Substitutions in a minibinder against a gene transfer agent protein

The target is a gene transfer agent protein from Asticcacaulis.

Target sequence: MALDPLRDVQKALIAHLKSQHTLKVWLGNMVRIYDDVPPDPVFPYVALTRVEAQAVSGADTATEQVITLMAVSRFSGTEEARAIAFELRVVLDQAALSLDDQHLVSVRVSYLDVFRSADKRSIYGLVRLRVVTEANPI

Starting minibinder: LTIEEEAVLYSSSAKQYGQSLENGTDSMTREEFKNTVKDLEKLVKNASEEDREILSPVLEKAKRVLNQ

Folding the sequences together gives this model.
């Protein structure tokens, strides 16, 4: 289990984001990013909502992960959600994530958009990320 | 995830795939989106009536995009 690329990347991703001082203006000093959103969270925050992993064709030791980050805003317009999503793209695209067990091949932002909830109470800044890792030889 | 957040996730996938077709980009493959639609179909099938009202329009739009 020590060679789990999903856990390695998730840990590194969260640590990377919490180290970004430019996110503190939106997400607070402790940088409100969660893999499991607490009850009654403080807004805005970022949630790691979906992780999908697949093998890389022709590379038995490589994994590609598609990770969706959702900034959740209750501001009365799209500005806050858009600002957070944009900053996530700035700090994540081609980021040099520090992995414990895996070798980082690439990180790229593949999609960014802003959506309003059906009840119009929330606005979502959505960033989709592709991370390719390769297992270290044992 | 709440049902509203699920709706946003699936709507975003449909929009991303549609943009990939329009722009000739490779940000999401057809196979990836096809699997996403299958997951959404399963979610809708298992959903309560209230949740289905939220998710069904998303599924219908996703199917239209997949068949483009």
């Amino acid at each position: 289990m020590a060679l789990d690329p999903l856990r390695d990347v998730q840990k590194a991703l969260i640590a990377h984001l919490k180290s970004q001082h430019t996110l503190k203006v939106w997400l607070g000093n402790m940088v409100r990013i969660y893999d499991d959103v607490p009850p009654d969270p403080v807004f805005p925050y970022v949630a790691l909502t979906r992780v999908e992993a697949q093998a890389v064709s022709g590379a038995d030791t490589a994994t590609e992960q598609v990770i969706t980050l959702m900034a959740v805003s209750r501001f009365s317009g799209t500005e806050e959600a858009r600002a957070i999503a944009f900053e996530l793209r700035v700090v994540l695209d081609q980021a040099a994530l520090s992995l414990d067990d895996q070798h980082l091949v690439s990180v790229r932002v593949s999609y960014l958009d802003v959506f309003r909830s059906a009840d119009k109470r929330s606005i979502y800044g959505l960033v989709r990320l592709r991370v390719v890792t390769e297992a270290n030889p044992i | 995830l709440t049902i509203e957040e699920e709706a946003v996730l699936y709507s975003s996938s449909a929009k991303q795939y549609g943009q990939s077709l329009e722009n000739g980009t490779d940000s999401m493959t057809r196979e990836e989106f096809k699997n996403t639609v299958k997951d959404l179909e399963k979610l809708v099938k298992n959903a309560s009536e209230e949740d289905r009202e939220i998710l069904s329009p998303v599924l219908e739009k996703a199917k239209r995009v997949l068949n483009q």

However plausible they seem, the structures and binding effects described here are computed predictions, not measurements.

The first variant is S27Y, and its predicted affinity is lower than that of the starting design, which remains the parent. S27 sits in a binder loop and hydrogen-bonds through its backbone to target R130. Tyrosine keeps that bond and leans against target S110, but binder E4 and K15 lose their packing on target A118 and F115, which may outweigh the gain.

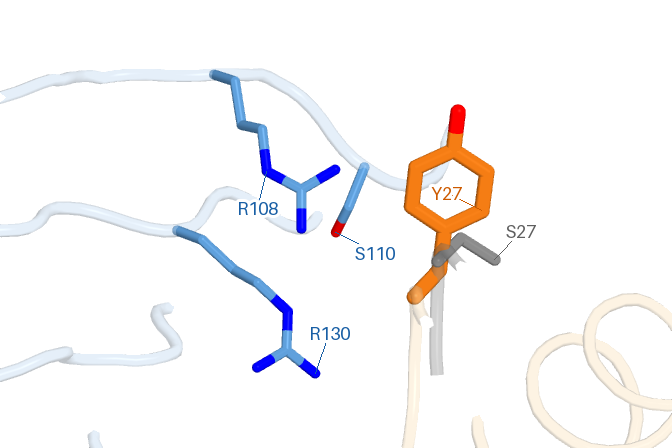
S27Y near target R108, S110 and R130, with the old side chain in gray, the new one in orange and target residues in blue. Throughout, dashed lines are the polar contacts of just the one model drawn; only those that persist from model to model count as bonds in the text.

S27I is also expected to reduce affinity. Isoleucine only grazes target R130, the backbone hydrogen bond disappears, and binder K15 again comes off target F115. A branched side chain may distort the loop.

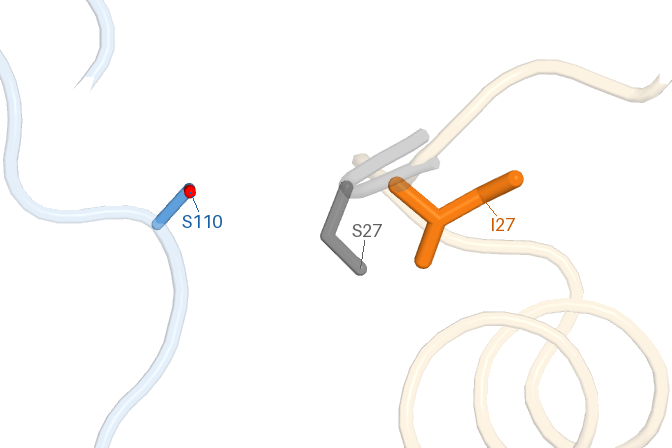
S27I beside target S110.

With S12T, in the binder's first helix, predicted affinity is much lower. Serine nestles against target F115 and L126 and hydrogen-bonds to R128. Threonine keeps the packing, but the bond passes to binder S13, while binder E4 and E5 lose contact with target A118 and Y124. The extra methyl group probably nudges the helix out of place.

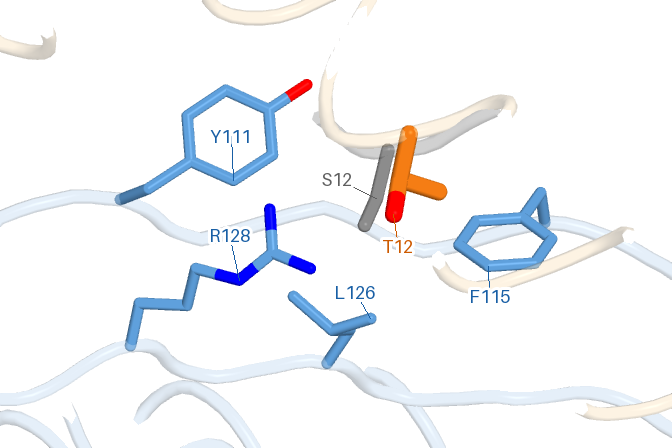
S12T among target Y111, F115, L126 and R128.

Q16D leaves predicted affinity about the same, and the parent stays. Both side chains rest on target Y111, and the hydrogen bond to target R128 becomes a salt bridge. The cost of stripping water from the new charge may cancel its benefit.

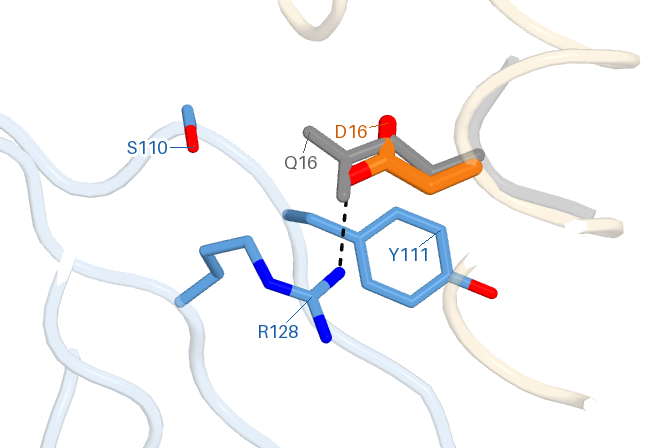
Q16D with target S110, Y111 and R128.

Back in the loop, S27N is expected to make little difference and is not kept. Asparagine preserves the backbone bond to target R130 and adds a hydrogen bond to target R108. The position seems to tolerate a modest polar side chain better than a large or greasy one.

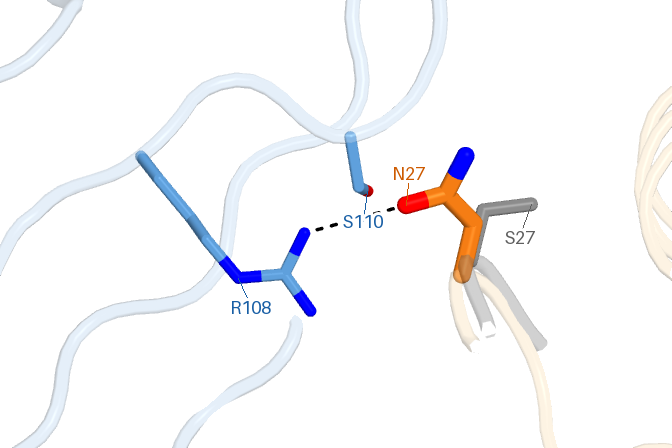
S27N near target R108 and S110.

E32I, in the second helix, is expected to hurt badly. The parent's glutamate hydrogen-bonds to target Q54 and forms a salt bridge with R130, despite the target's like-charged E64 nearby. Isoleucine can make neither interaction, a likely cause of the drop, although the variant cannot be placed reliably on the target.

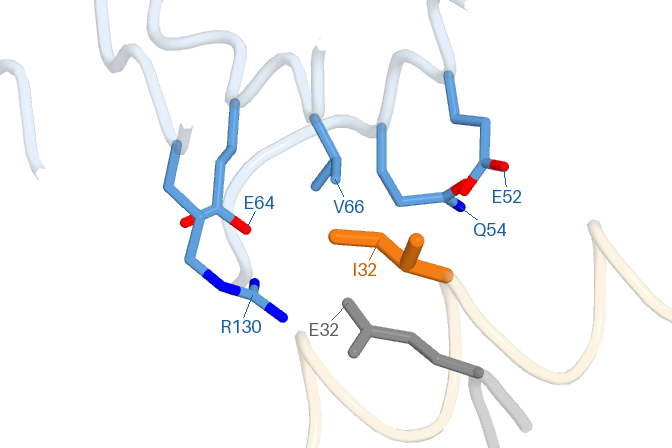
E32I with target E52, Q54, E64, V66 and R130.

For S13E+Q16K, predicted affinity is far lower. In the parent, S13 just brushes target R128, while Q16 hydrogen-bonds to it and lies against target Y111. Lysine would bring a positive charge toward that arginine, but the bound arrangement is uncertain and neither substitution can be blamed alone.

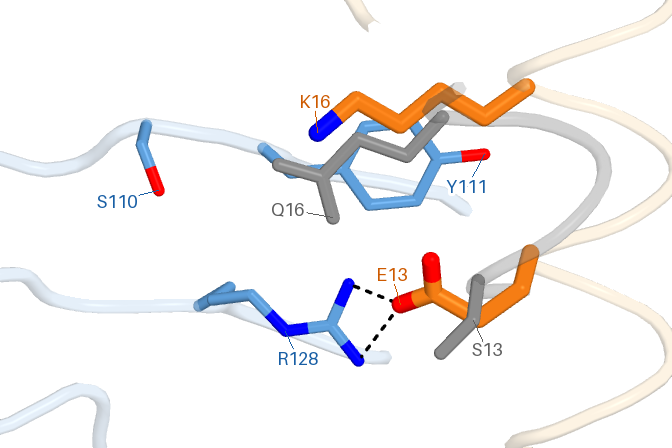
S13E+Q16K near target S110, Y111 and R128.

E5K+S27L is expected to reduce affinity sharply. It reverses the charge of a first-helix residue that rests on target M70 and Y124, and makes the loop position beside target R130 hydrophobic. Either could be responsible, and there is no dependable model of the new contacts.

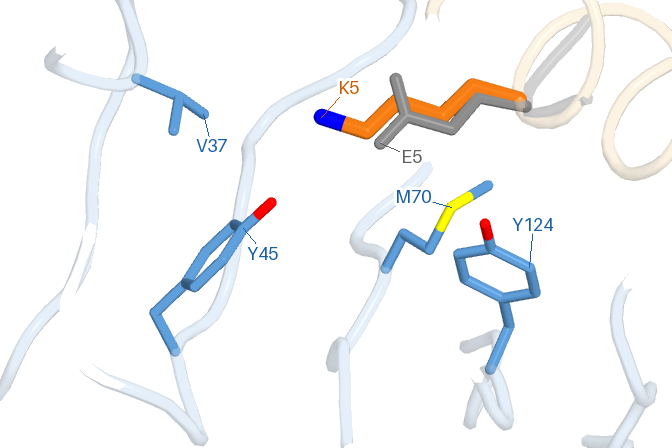
E5K, with the variant laid onto the parent's pose, near target Y45, M70 and Y124.

E4K+S12I gives much lower predicted affinity too. Binder E4 normally hydrogen-bonds to the backbone of target A118, and binder S12 to target R128. No trustworthy complex emerges. The S12T result suggests that isoleucine would fit poorly, though the lysine may contribute as well.

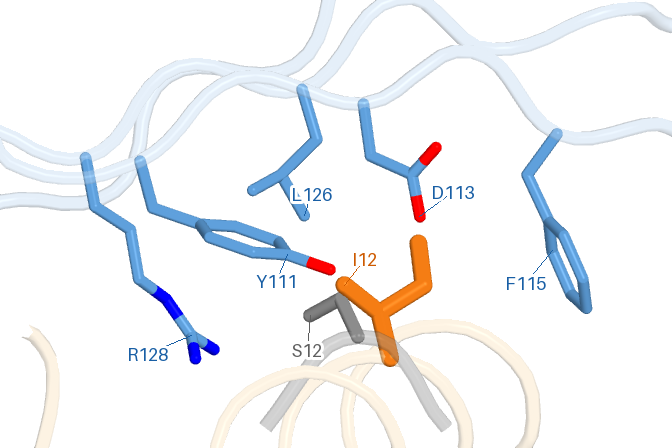
S12I among target Y111, D113, F115, L126 and R128.

S13D is expected to enhance affinity, and this variant becomes the parent. Where serine hardly reached target R128, aspartate forms salt bridges with both R50 and R128 on the target's strands. Binder E6 gives up its own bridge to R50, and binder L9 leaves target T68, but a negative charge shared between the arginines appears to be worth more.

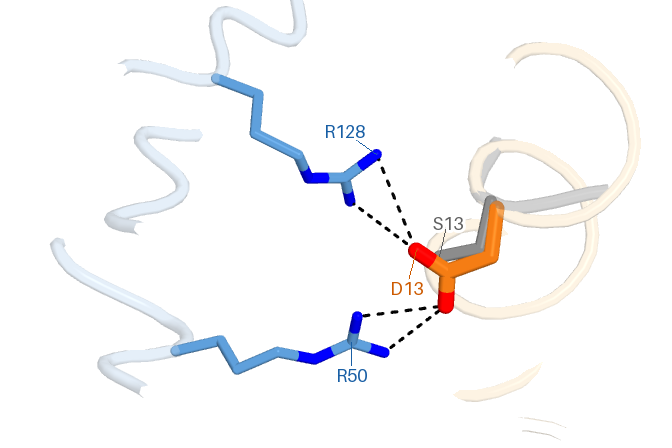
S13D with target R50 and R128.

Against this new parent, K15R+Q16Y has far lower predicted affinity. Arginine retains lysine's salt bridge to target D113 and its contact with F115. Tyrosine stays on target Y111 but trades the hydrogen bond to R128 for one to the backbone of target S110, and binder S12 loses touch with target L126. Added bulk at either position could be unseating the helix.

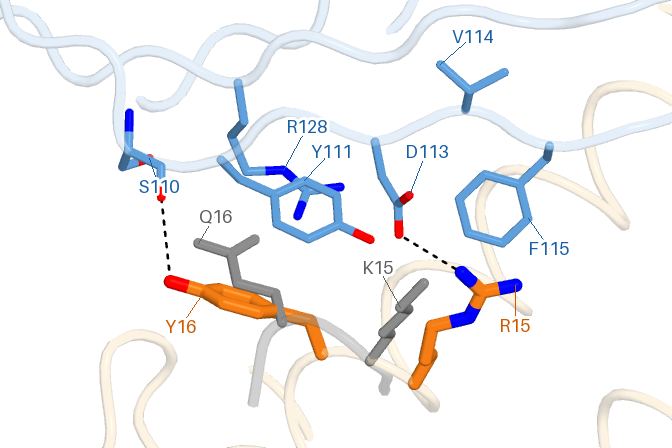
K15R+Q16Y near target S110, Y111, D113, F115 and R128.

E5Q is expected neither to help nor to hurt, so the parent is unchanged. Glutamate here rests on target Y124, and glutamine reaches target M70 as well. The negative charge appears dispensable.

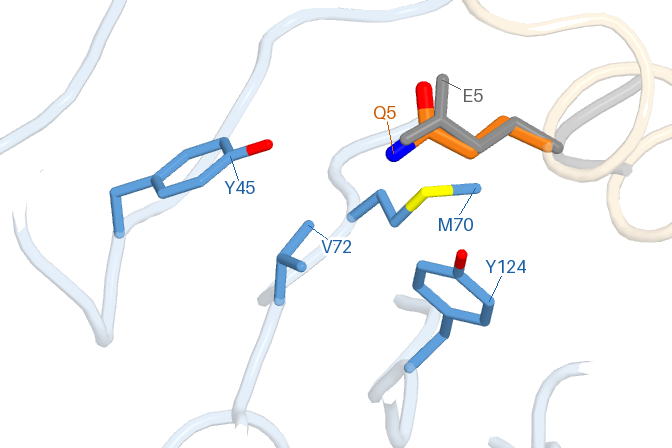
E5Q with target Y45, M70, V72 and Y124.

With L1M+E5Q, predicted affinity is higher, and both substitutions are carried forward. Methionine at the binder's N-terminus lies against target T49, as leucine did, and Q5 again touches target M70 and Y124. Binder L9 shifts from target M70 to R50 and T68. Since E5Q alone was neutral, L1M probably matters, by itself or together with the glutamine, although its own contact does not explain why.

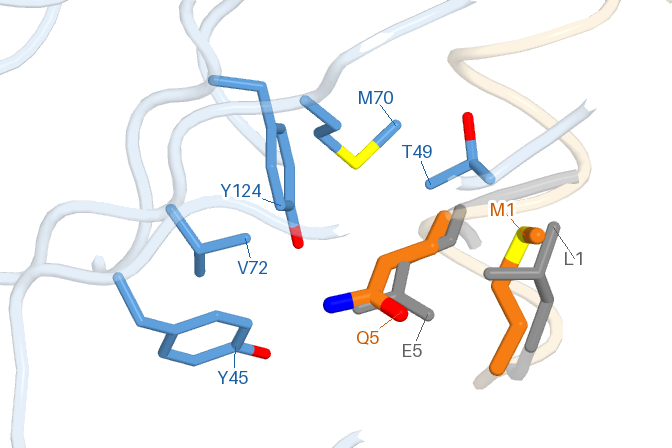
L1M+E5Q near target Y45, T49, M70 and Y124.

V8R+Q16W is expected to hurt a great deal. Arginine keeps valine's contacts with target F115 and Y124, but brings a charge to a largely hydrophobic patch. Tryptophan spreads across target V66, Y111 and R128 without glutamine's hydrogen bond. Binder L9 and K15 also lose their packing on target T68 and F115, suggesting crowding by one or both newcomers.

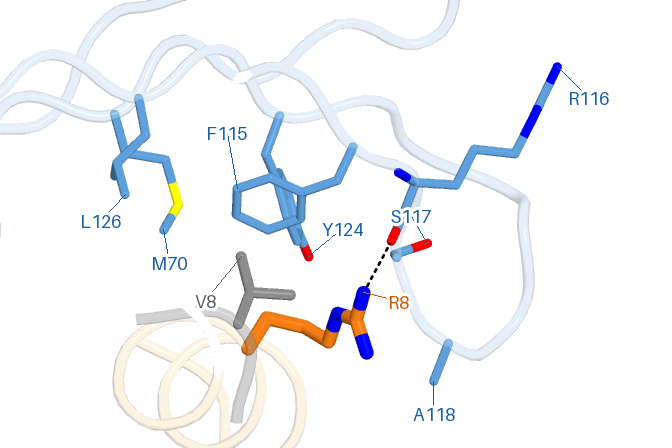
V8R among target M70, F115, Y124 and L126.

L9D makes predicted affinity much lower. Leucine sits against target R50 and T68, whereas aspartate hydrogen-bonds to target T49 and forms salt bridges with R50 and R128. Those look attractive, but binder D13 already pairs with the same arginines in the parent. Another acid probably adds too little to pay for burying a charge and losing hydrophobic packing.

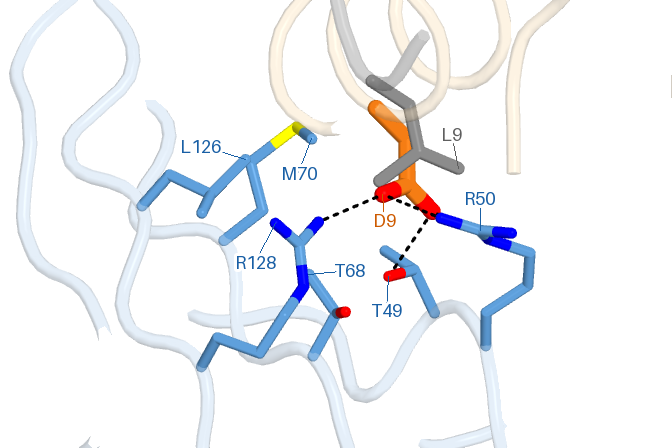
L9D with target T49, R50, T68, M70 and R128.

E4D is expected to help, and it joins the parent. The shorter side chain still touches target S117, but loses the hydrogen bond to the A118 backbone and lies near the target's like-charged D119. These local changes do not explain the gain. A new hydrogen bond from binder Q5 to target Y45 hints that this end of the helix settles better.

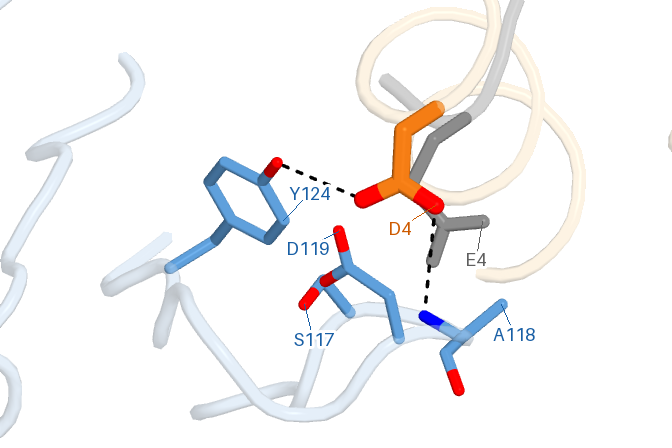
E4D near target S117, A118, D119 and Y124.

D13N is expected to reduce affinity, so aspartate stays. Asparagine replaces the salt bridges to target R50 and R128 with a hydrogen bond to R128, while binder Y10 picks up a hydrogen bond to R50. Because the two side chains are nearly the same size, the comparison points to charge as the useful property here.

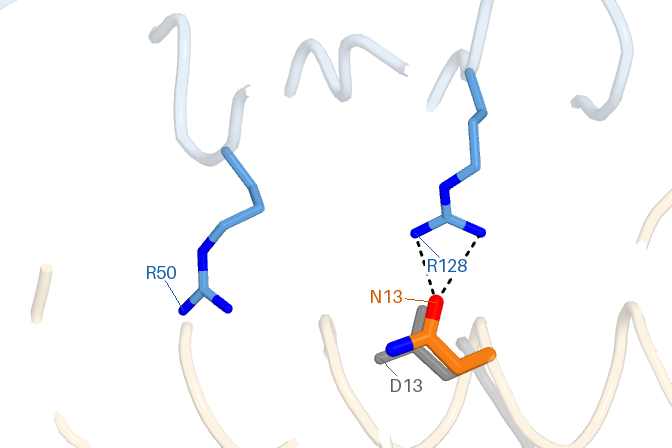
D13N with target R50 and R128.

The best design overall is L1M+E4D+E5Q+S13D. Its predicted affinity is far higher than the starting design's, and its interface is modelled with confidence.

Final sequence: MTIDQEAVLYSSDAKQYGQSLENGTDSMTREEFKNTVKDLEKLVKNASEEDREILSPVLEKAKRVLNQ

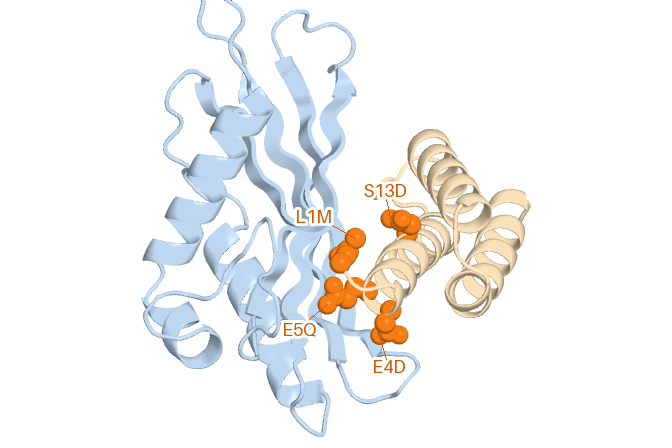
The final complex, with the target in pale blue, the binder in pale orange and the side chains of L1M+E4D+E5Q+S13D as orange spheres.

The predictions favor a binder that lays its first helix across the target's strands and surrounds target R128 with polar partners. That means a small serine at binder position 12, an aspartate at 13 that also reaches target R50, and glutamine or aspartate at 16. Alongside them, binder V8 and L9 supply hydrophobic packing and K15 pairs with target D113. From the second helix, E32 engages target Q54 and R130. At the binder's N-terminus the favored combination is M1, D4 and Q5, and loop position 27 does best with serine or asparagine.

The predictions argue against even a little extra bulk at binder position 12, an acid at 9, removing the charge at 13, and hydrophobic or aromatic replacements like those tried at 27 and 32. Lysine or an aromatic ring at 16 also deserves caution, though each appears only alongside another substitution. A new salt bridge to the target's arginines is not enough in itself: aspartate is expected to help at binder position 13, change little at 16 and hurt badly at 9.